Substitutions in a nanobody against a NucA/NucB deoxyribonuclease domain

The site on this target, a NucA/NucB deoxyribonuclease domain-containing protein from Actinomycetes, mixes greasy side chains with polar groups on helices and an exposed strand edge. A binder has to cover the former while replacing the hydrogen bonds that water makes with the latter. All structures and binding effects here are inferred by computation, not observed.

Target sequence: MKYPETAQHVEEAQSGISWRGEERREQQQPSDLTIDRDGASENRKQSLHGIPTRGAEKLDRDEYPPAMFEEGGLGASVKYIDRSDNRGAGSSMKGQLTGLDNGEHVTVVTG

Starting nanobody: QVQLQESGGGLVQPGGSLRLSCAASGSIFSEYDYGWYRQPPGKQREWVATILIGGLELYADSVKGRFAISRDNAKNTVYLQMNDLKPEDTAVYYCNAENIEGKSWGQGTQVTVSS

Modelled complex:
Amino acid sequence: MKYPETAQHVEEAQSGISWRGEERREQQQPSDLTIDRDGASENRKQSLHGIPTRGAEKLDRDEYPPAMFEEGGLGASVKYIDRSDNRGAGSSMKGQLTGLDNGEHVTVVTG
Amino acid sequence: QVQLQESGGGLVQPGGSLRLSCAASGSIFSEYDYGWYRQPPGKQREWVATILIGGLELYADSVKGRFAISRDNAKNTVYLQMNDLKPEDTAVYYCNAENIEGKSWGQGTQVTVSS
């Protein structure tokens, strides 16, 4: 059975397989995350540093943990995934969590 | 537009379990993200759990390990399995559906956890 690329990236990262673009690393990412919207811009800058965009190939740089969480940024997993796979997921997570304040916790589980 | 109907609420003792259902109609079930929210007495509506199109499940800290969200595409239904219920879980529980065009909400179902 094939997971959507976003869900597969999360499952990999939570199981100890992280990415820096195309480079695979043995590094586990947490499932219990803390909202920090104030840090998101810096987190995105740190996580994506040195990983080129591939927009002509319709690939996005997917981050896990996402930049909106404290656990994002430096050391986060960044994997190229199909742009169409991820557009709704990013917006959906932000939309579903709009009522949470900085410091609140979210647990991410792969199904 | 998608229409949502919650059911399964009721009165339960602390430590008990309930399973909430959210039946969706009027649109393509598989094209939405679904969430459960709750409004405790005298408080603002708060997020509980979400299941995304891709299958990721998100949980608030207050319910992780006790609640489980799921969906059944064959029945066009989203579930919230609530275990080890506590008095602070007392609330009206709302299902929502979200896509790029916006959010839709159900009417809510009352859950009361009390001895």

Numbering runs sequentially along each chain, not by an antibody scheme. Substitutions are always in the binder, and target residues are marked as such.

In the starting model, CDR2 residues E57 and Y59 pair backbone to backbone with target V109 and T107. W47 and L58 cover a hydrophobic patch around target L97, while Y37, T50, N96 and E98 hydrogen-bond to target Q96.

Step 1 is D33Y/L56I. Per the model, it probably leaves recognition of the target about intact. In CDR1, tyrosine gives up the aspartate's hydrogen bond to target S92 but lies against target S92 and Q96. In CDR2, isoleucine keeps target A7 and trades target V10 and T110 for T6. The gains and losses may cancel, and the start remains the best design so far.

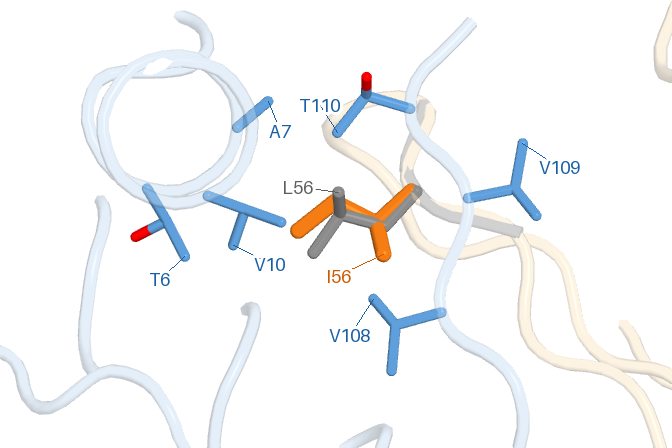
L56I near target T6, A7, V10 and T110, with the old side chain gray, the new one orange and target residues blue. In every panel, a dashed line is a polar contact in that particular model; the text counts only contacts that most of the models share.

Step 2 is Y34H/T50R/L52I/L56F. Due to these substitutions, the predicted interaction is severely undermined. The model cannot place the binder reliably, so new contacts are unknown. T50 hydrogen-bonds to target Q96 in the start, and a long, charged arginine may not fit there, though any of the changes could be responsible.

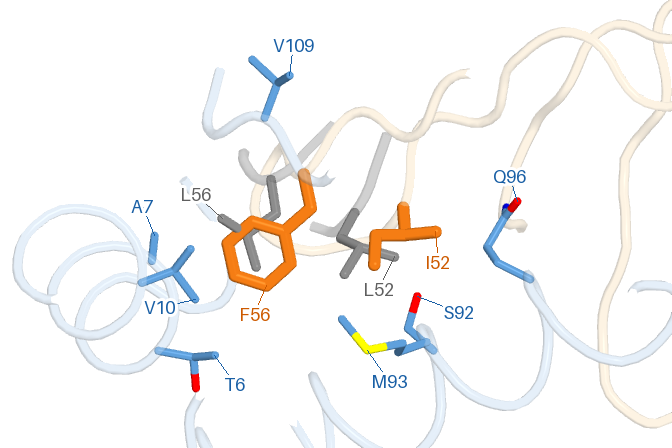
L56F and L52I near target A7, V10, S92 and M93.

Step 3 is S30V/I53P. With it applied, binding to the target is presumably reduced. Neither position, in CDR1 and CDR2 respectively, holds a lasting target contact before or after, so the contacts do not explain the loss.

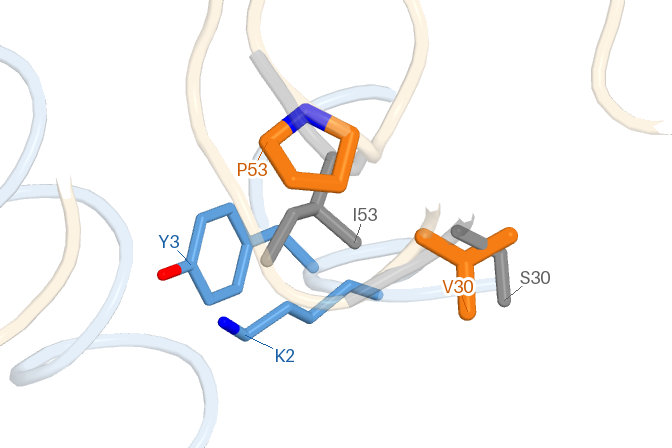
I53P and S30V, shown with target K2 and Y3.

Step 4 is D33Y/Y34G/L52Y/K103L. The model expects binding to fall sharply. Y52 keeps the leucine's contacts and adds a hydrogen bond to the backbone of target M93. However, position 33 loses its bond to target S92, CDR3 position 103 its bond to the backbone of target G95, and the unchanged E98 its bond to target Q96. Those losses, and perhaps a CDR1 loosened by glycine, seem to outweigh the gain.

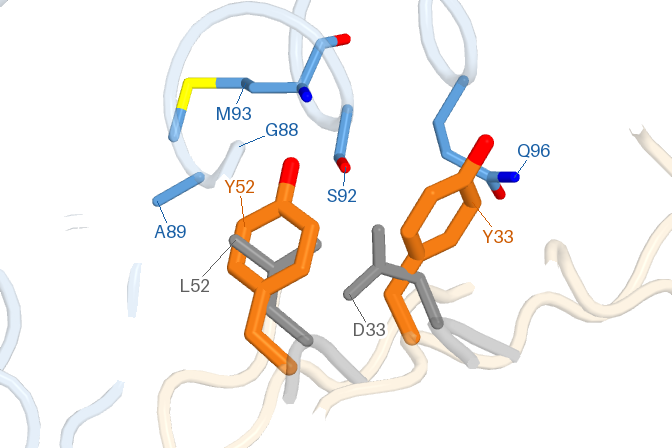
L52Y and D33Y near target S92, M93 and Q96.

Step 5 is E31D/D33T/E57Q/N99T. This variant shows essentially unchanged predicted binding. Threonine's hydroxyl preserves the bond to target S92, and the residue also reaches target Q96. Q57 retains the pairing with target V109, which uses only backbone atoms. Positions 31 and 99 stay clear of the target, and L58 slips off target V108. The start is kept.

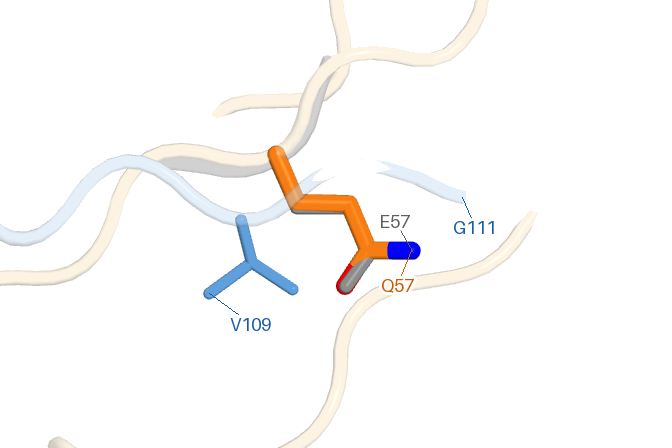
E57Q beside target V109 and G111.

Step 6 is G35D/Y59D. Per the model, it probably impairs recognition badly, and no dependable arrangement of the complex emerges. Aspartate at CDR1 position 35 would put a charge where glycine just grazes target Q96, while aspartate at 59 removes the ring that covers target V109. Either could be costly.

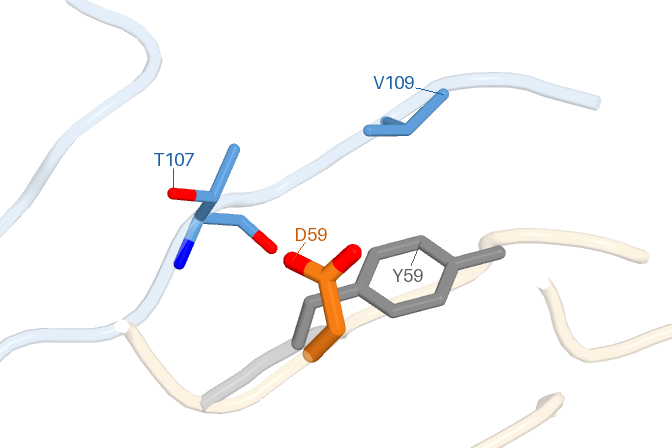
Y59D near target T107 and V109, with the variant laid onto the earlier design's pose.

Step 7 is D33F/N96G/E98P/K103L. Due to this set, the modelled interaction is greatly weakened. F33 rests against target S92 and Q96 but cannot hydrogen-bond through its side chain. CDR3 loses the bonds from N96 and E98 to target Q96 and from K103 to target G95. Stripping polar partners from this helix is the likely cost.

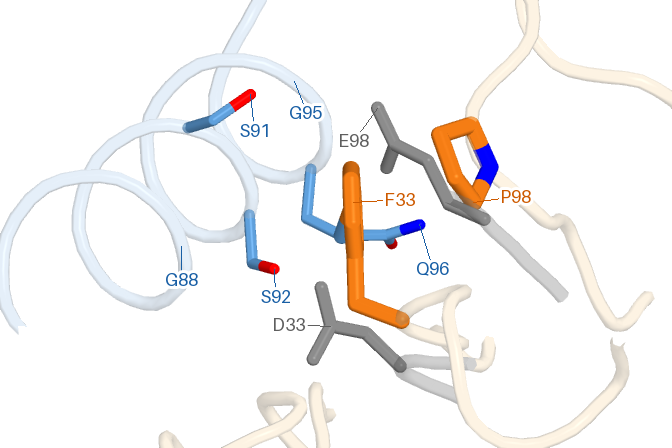
D33F and E98P near target S92, G95 and Q96.

Step 8 is Y34W/E98Y. With it applied, binding is presumably reduced. Position 34 goes from brushing target Q96 to no lasting contact. Y98 still touches target G95 but lacks the glutamate's hydrogen bond to target Q96, suggesting that a ring is a poor replacement for that carboxylate.

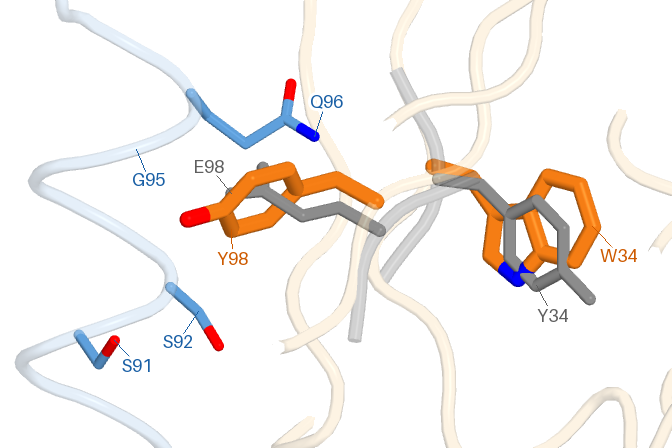
E98Y and Y34W near target G95 and Q96.

Step 9 is E57R/L58T. The model expects binding to fall steeply and finds no trustworthy pose. L58 sits among target M93, L97 and V108, where a short, polar threonine would plausibly leave greasy surface uncovered. The charge reversal at 57 may also contribute.

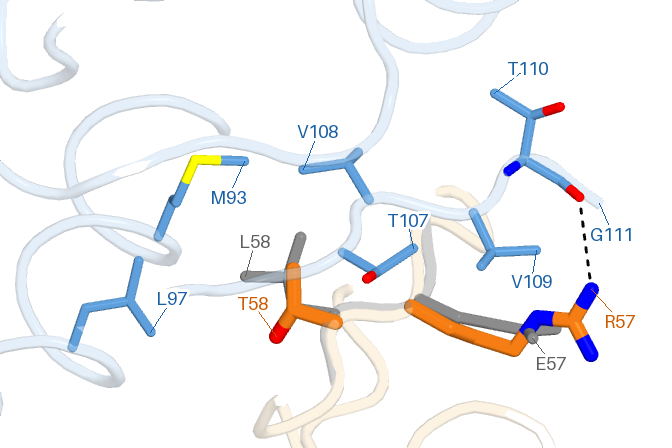
L58T and E57R near target M93, L97, V108 and V109.

Step 10 is D33T/G54S/E57Q/L58M. This variant shows improved predicted binding and becomes the best design so far. Flexible, nonpolar M58 keeps target M93 and L97 and reaches target V106 in place of V108. S54, in CDR2, edges toward target K2 and Y3, and K103 settles against target G95. T33 touches target S92 and Q96, this time without the hydrogen bond. Since D33T/E57Q brought no gain in step 5, G54S or L58M may be responsible, but neither is tested alone. All four carry forward.

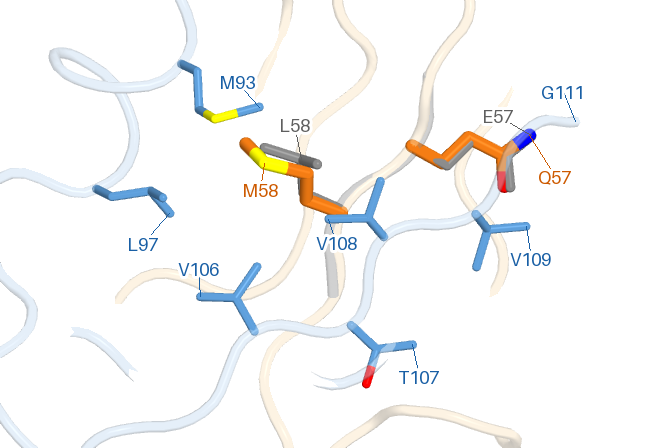
L58M and E57Q near target M93, L97, V106 and V109.

Step 11 is G35T/Q57H. Per the model, it probably impairs recognition severely relative to the step 10 design. H57 keeps the strand pairing, leans on target V109 and bonds to the backbone of target T110. Yet Y37 and T50 lose their bonds to target Q96, and T33 leaves target S92. A side chain at 35 may be pushing the target helix out of place.

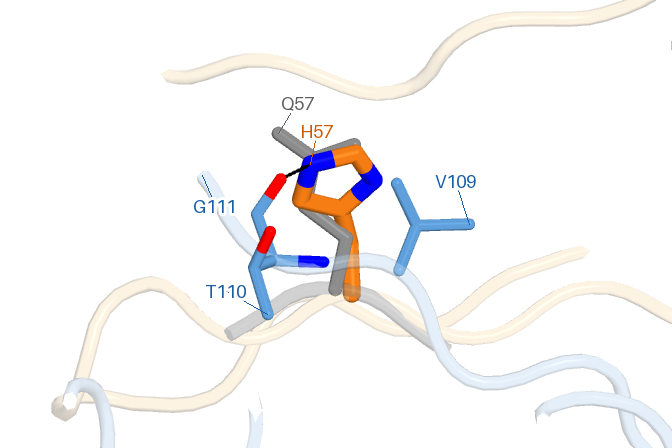
Q57H beside target V109, T110 and G111.

Step 12 is S30A/G35E. Due to this pair, the predicted interaction is heavily undermined. Position 30 stays out of contact. E35 presses against target Q96, and the same Y37, T50 and T33 contacts vanish as in step 11. This repetition suggests that glycine leaves room the helix needs, although position 35 is never changed alone.

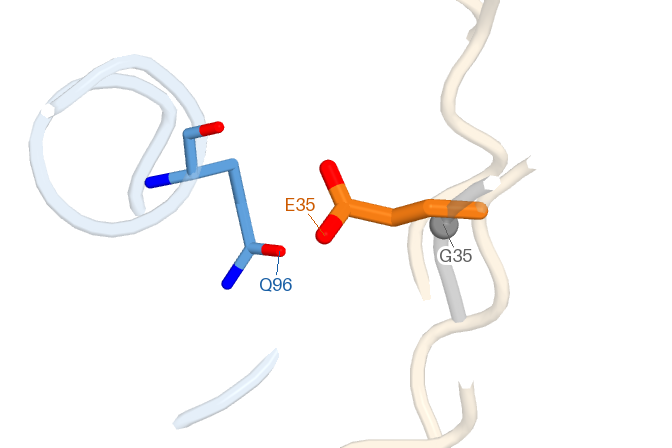
G35E beside target Q96.

Step 13 is S54F/Y59N. With it applied, binding is presumably much reduced. F54 spreads over target M1, Y3, T6, A7 and A89, while L56 shifts from target A7 to V108 and K103 eases off target G95. N59 keeps the backbone bond to target T107 but no longer covers target V109. The new aromatic contacts apparently do not repay what is lost.

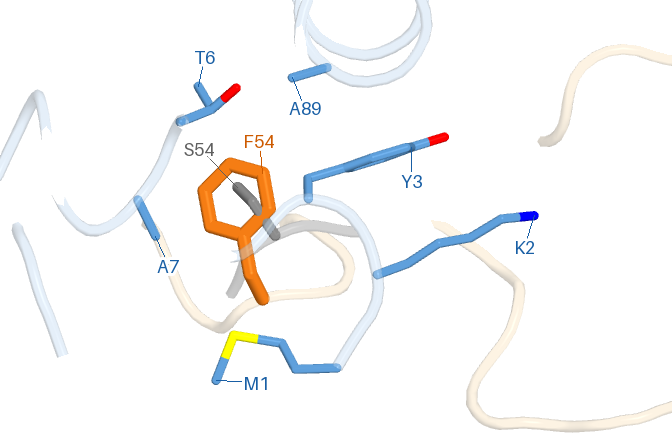
S54F among target M1, Y3, T6, A7 and A89.

Step 14 is L56V/E98W. The model expects binding to fall a long way. The shorter V56 retains target A7 but no longer reaches target V10 or T110. W98 lies against target S92 and G95, giving up the glutamate's bonds to the side chain and backbone of target Q96. A new bond from Y37 to that glutamine does not appear to compensate.

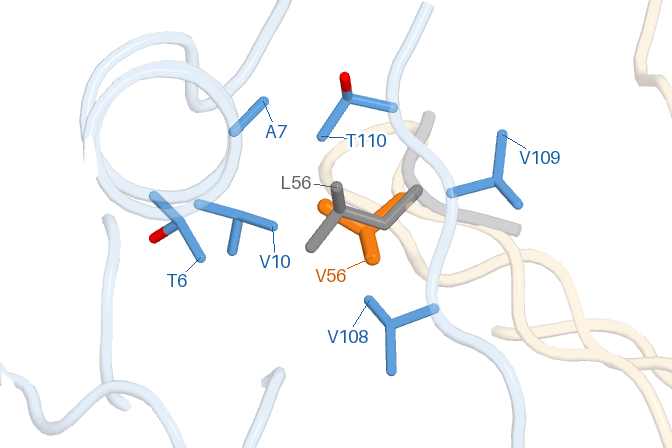
L56V near target A7, V10 and T110.

Step 15 is T50L/I53V/S54T/E98H. This variant shows greatly reduced predicted binding. V53 makes no lasting contact, and T54 meets target P4. L50 and H98 both touch target Q96 but lose their predecessors' hydrogen bonds to it, and K103 lets go of target G95. Enclosing a polar amide without satisfying it is a plausible penalty.

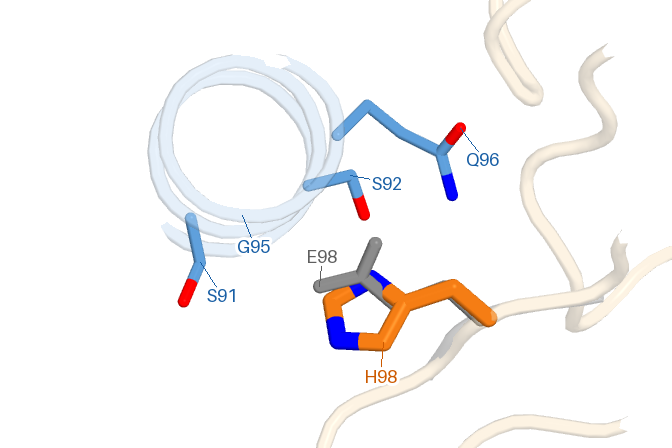
E98H near target G95 and Q96.

Step 16 is I53P/G55E. Per the model, it probably enhances recognition, and both substitutions are kept. P53 rests against target K2 and Y3, where isoleucine had no lasting contact. S54 now touches target M1 and pairs backbone to backbone with target K2. L52 gains target A89, L56 loses target A7, and E55 only skims the target's C-terminus. Proline may stiffen CDR2 in a useful shape, but it made no such contacts in step 3, so any benefit seems to depend on context, perhaps S54 or E55.

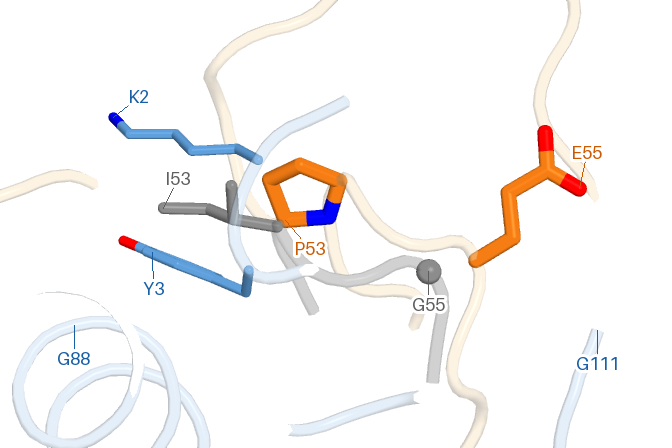
I53P and G55E near target K2, Y3 and G111.

The step 16 design is the best overall. It carries D33T/I53P/G54S/G55E/E57Q/L58M and is predicted to bind far better than the start, with a confidently modelled interface in which T33 hydrogen-bonds to target S92.

Final nanobody: QVQLQESGGGLVQPGGSLRLSCAASGSIFSEYTYGWYRQPPGKQREWVATILPSELQMYADSVKGRFAISRDNAKNTVYLQMNDLKPEDTAVYYCNAENIEGKSWGQGTQVTVSS

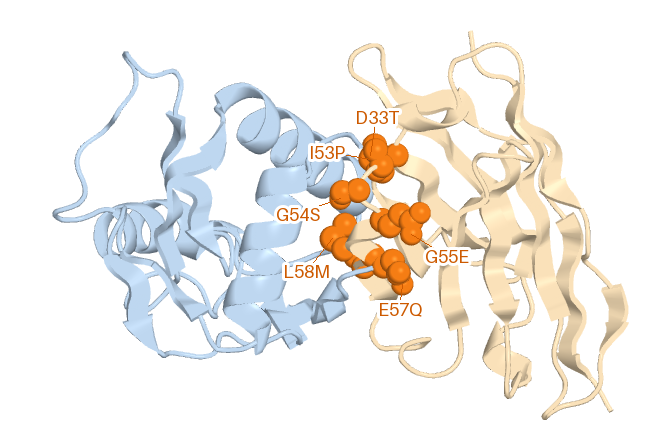
The whole final complex, with the target pale blue, the binder pale orange and side chains that differ from the start as orange spheres.

The predictions favor a binder that surrounds target Q96 with hydrogen-bonding partners, here Y37, T50, N96 and E98, with K103 reaching the backbone of target G95 and glycine leaving space at 35. They favor nonpolar cover for the patch around target M93, L97 and V106, from W47 and methionine or leucine at 58, flanked by L52 and L56. Along the target strand, they favor backbone pairing through 57 and 59, with tyrosine over target V109, and every retained design keeps the salt bridge from K64 to target D32. Position 33 tolerates some variety, and P53, S54 and E55 together suit the target's chain ends.

The changes to avoid, judging from combined substitutions, are any side chain at 35, rings at 98, large replacements at 50, leucine at 103, and short polar residues at 58 or 59. Extra contact elsewhere does not rescue predicted binding in any variant that loses hydrogen bonds to target Q96.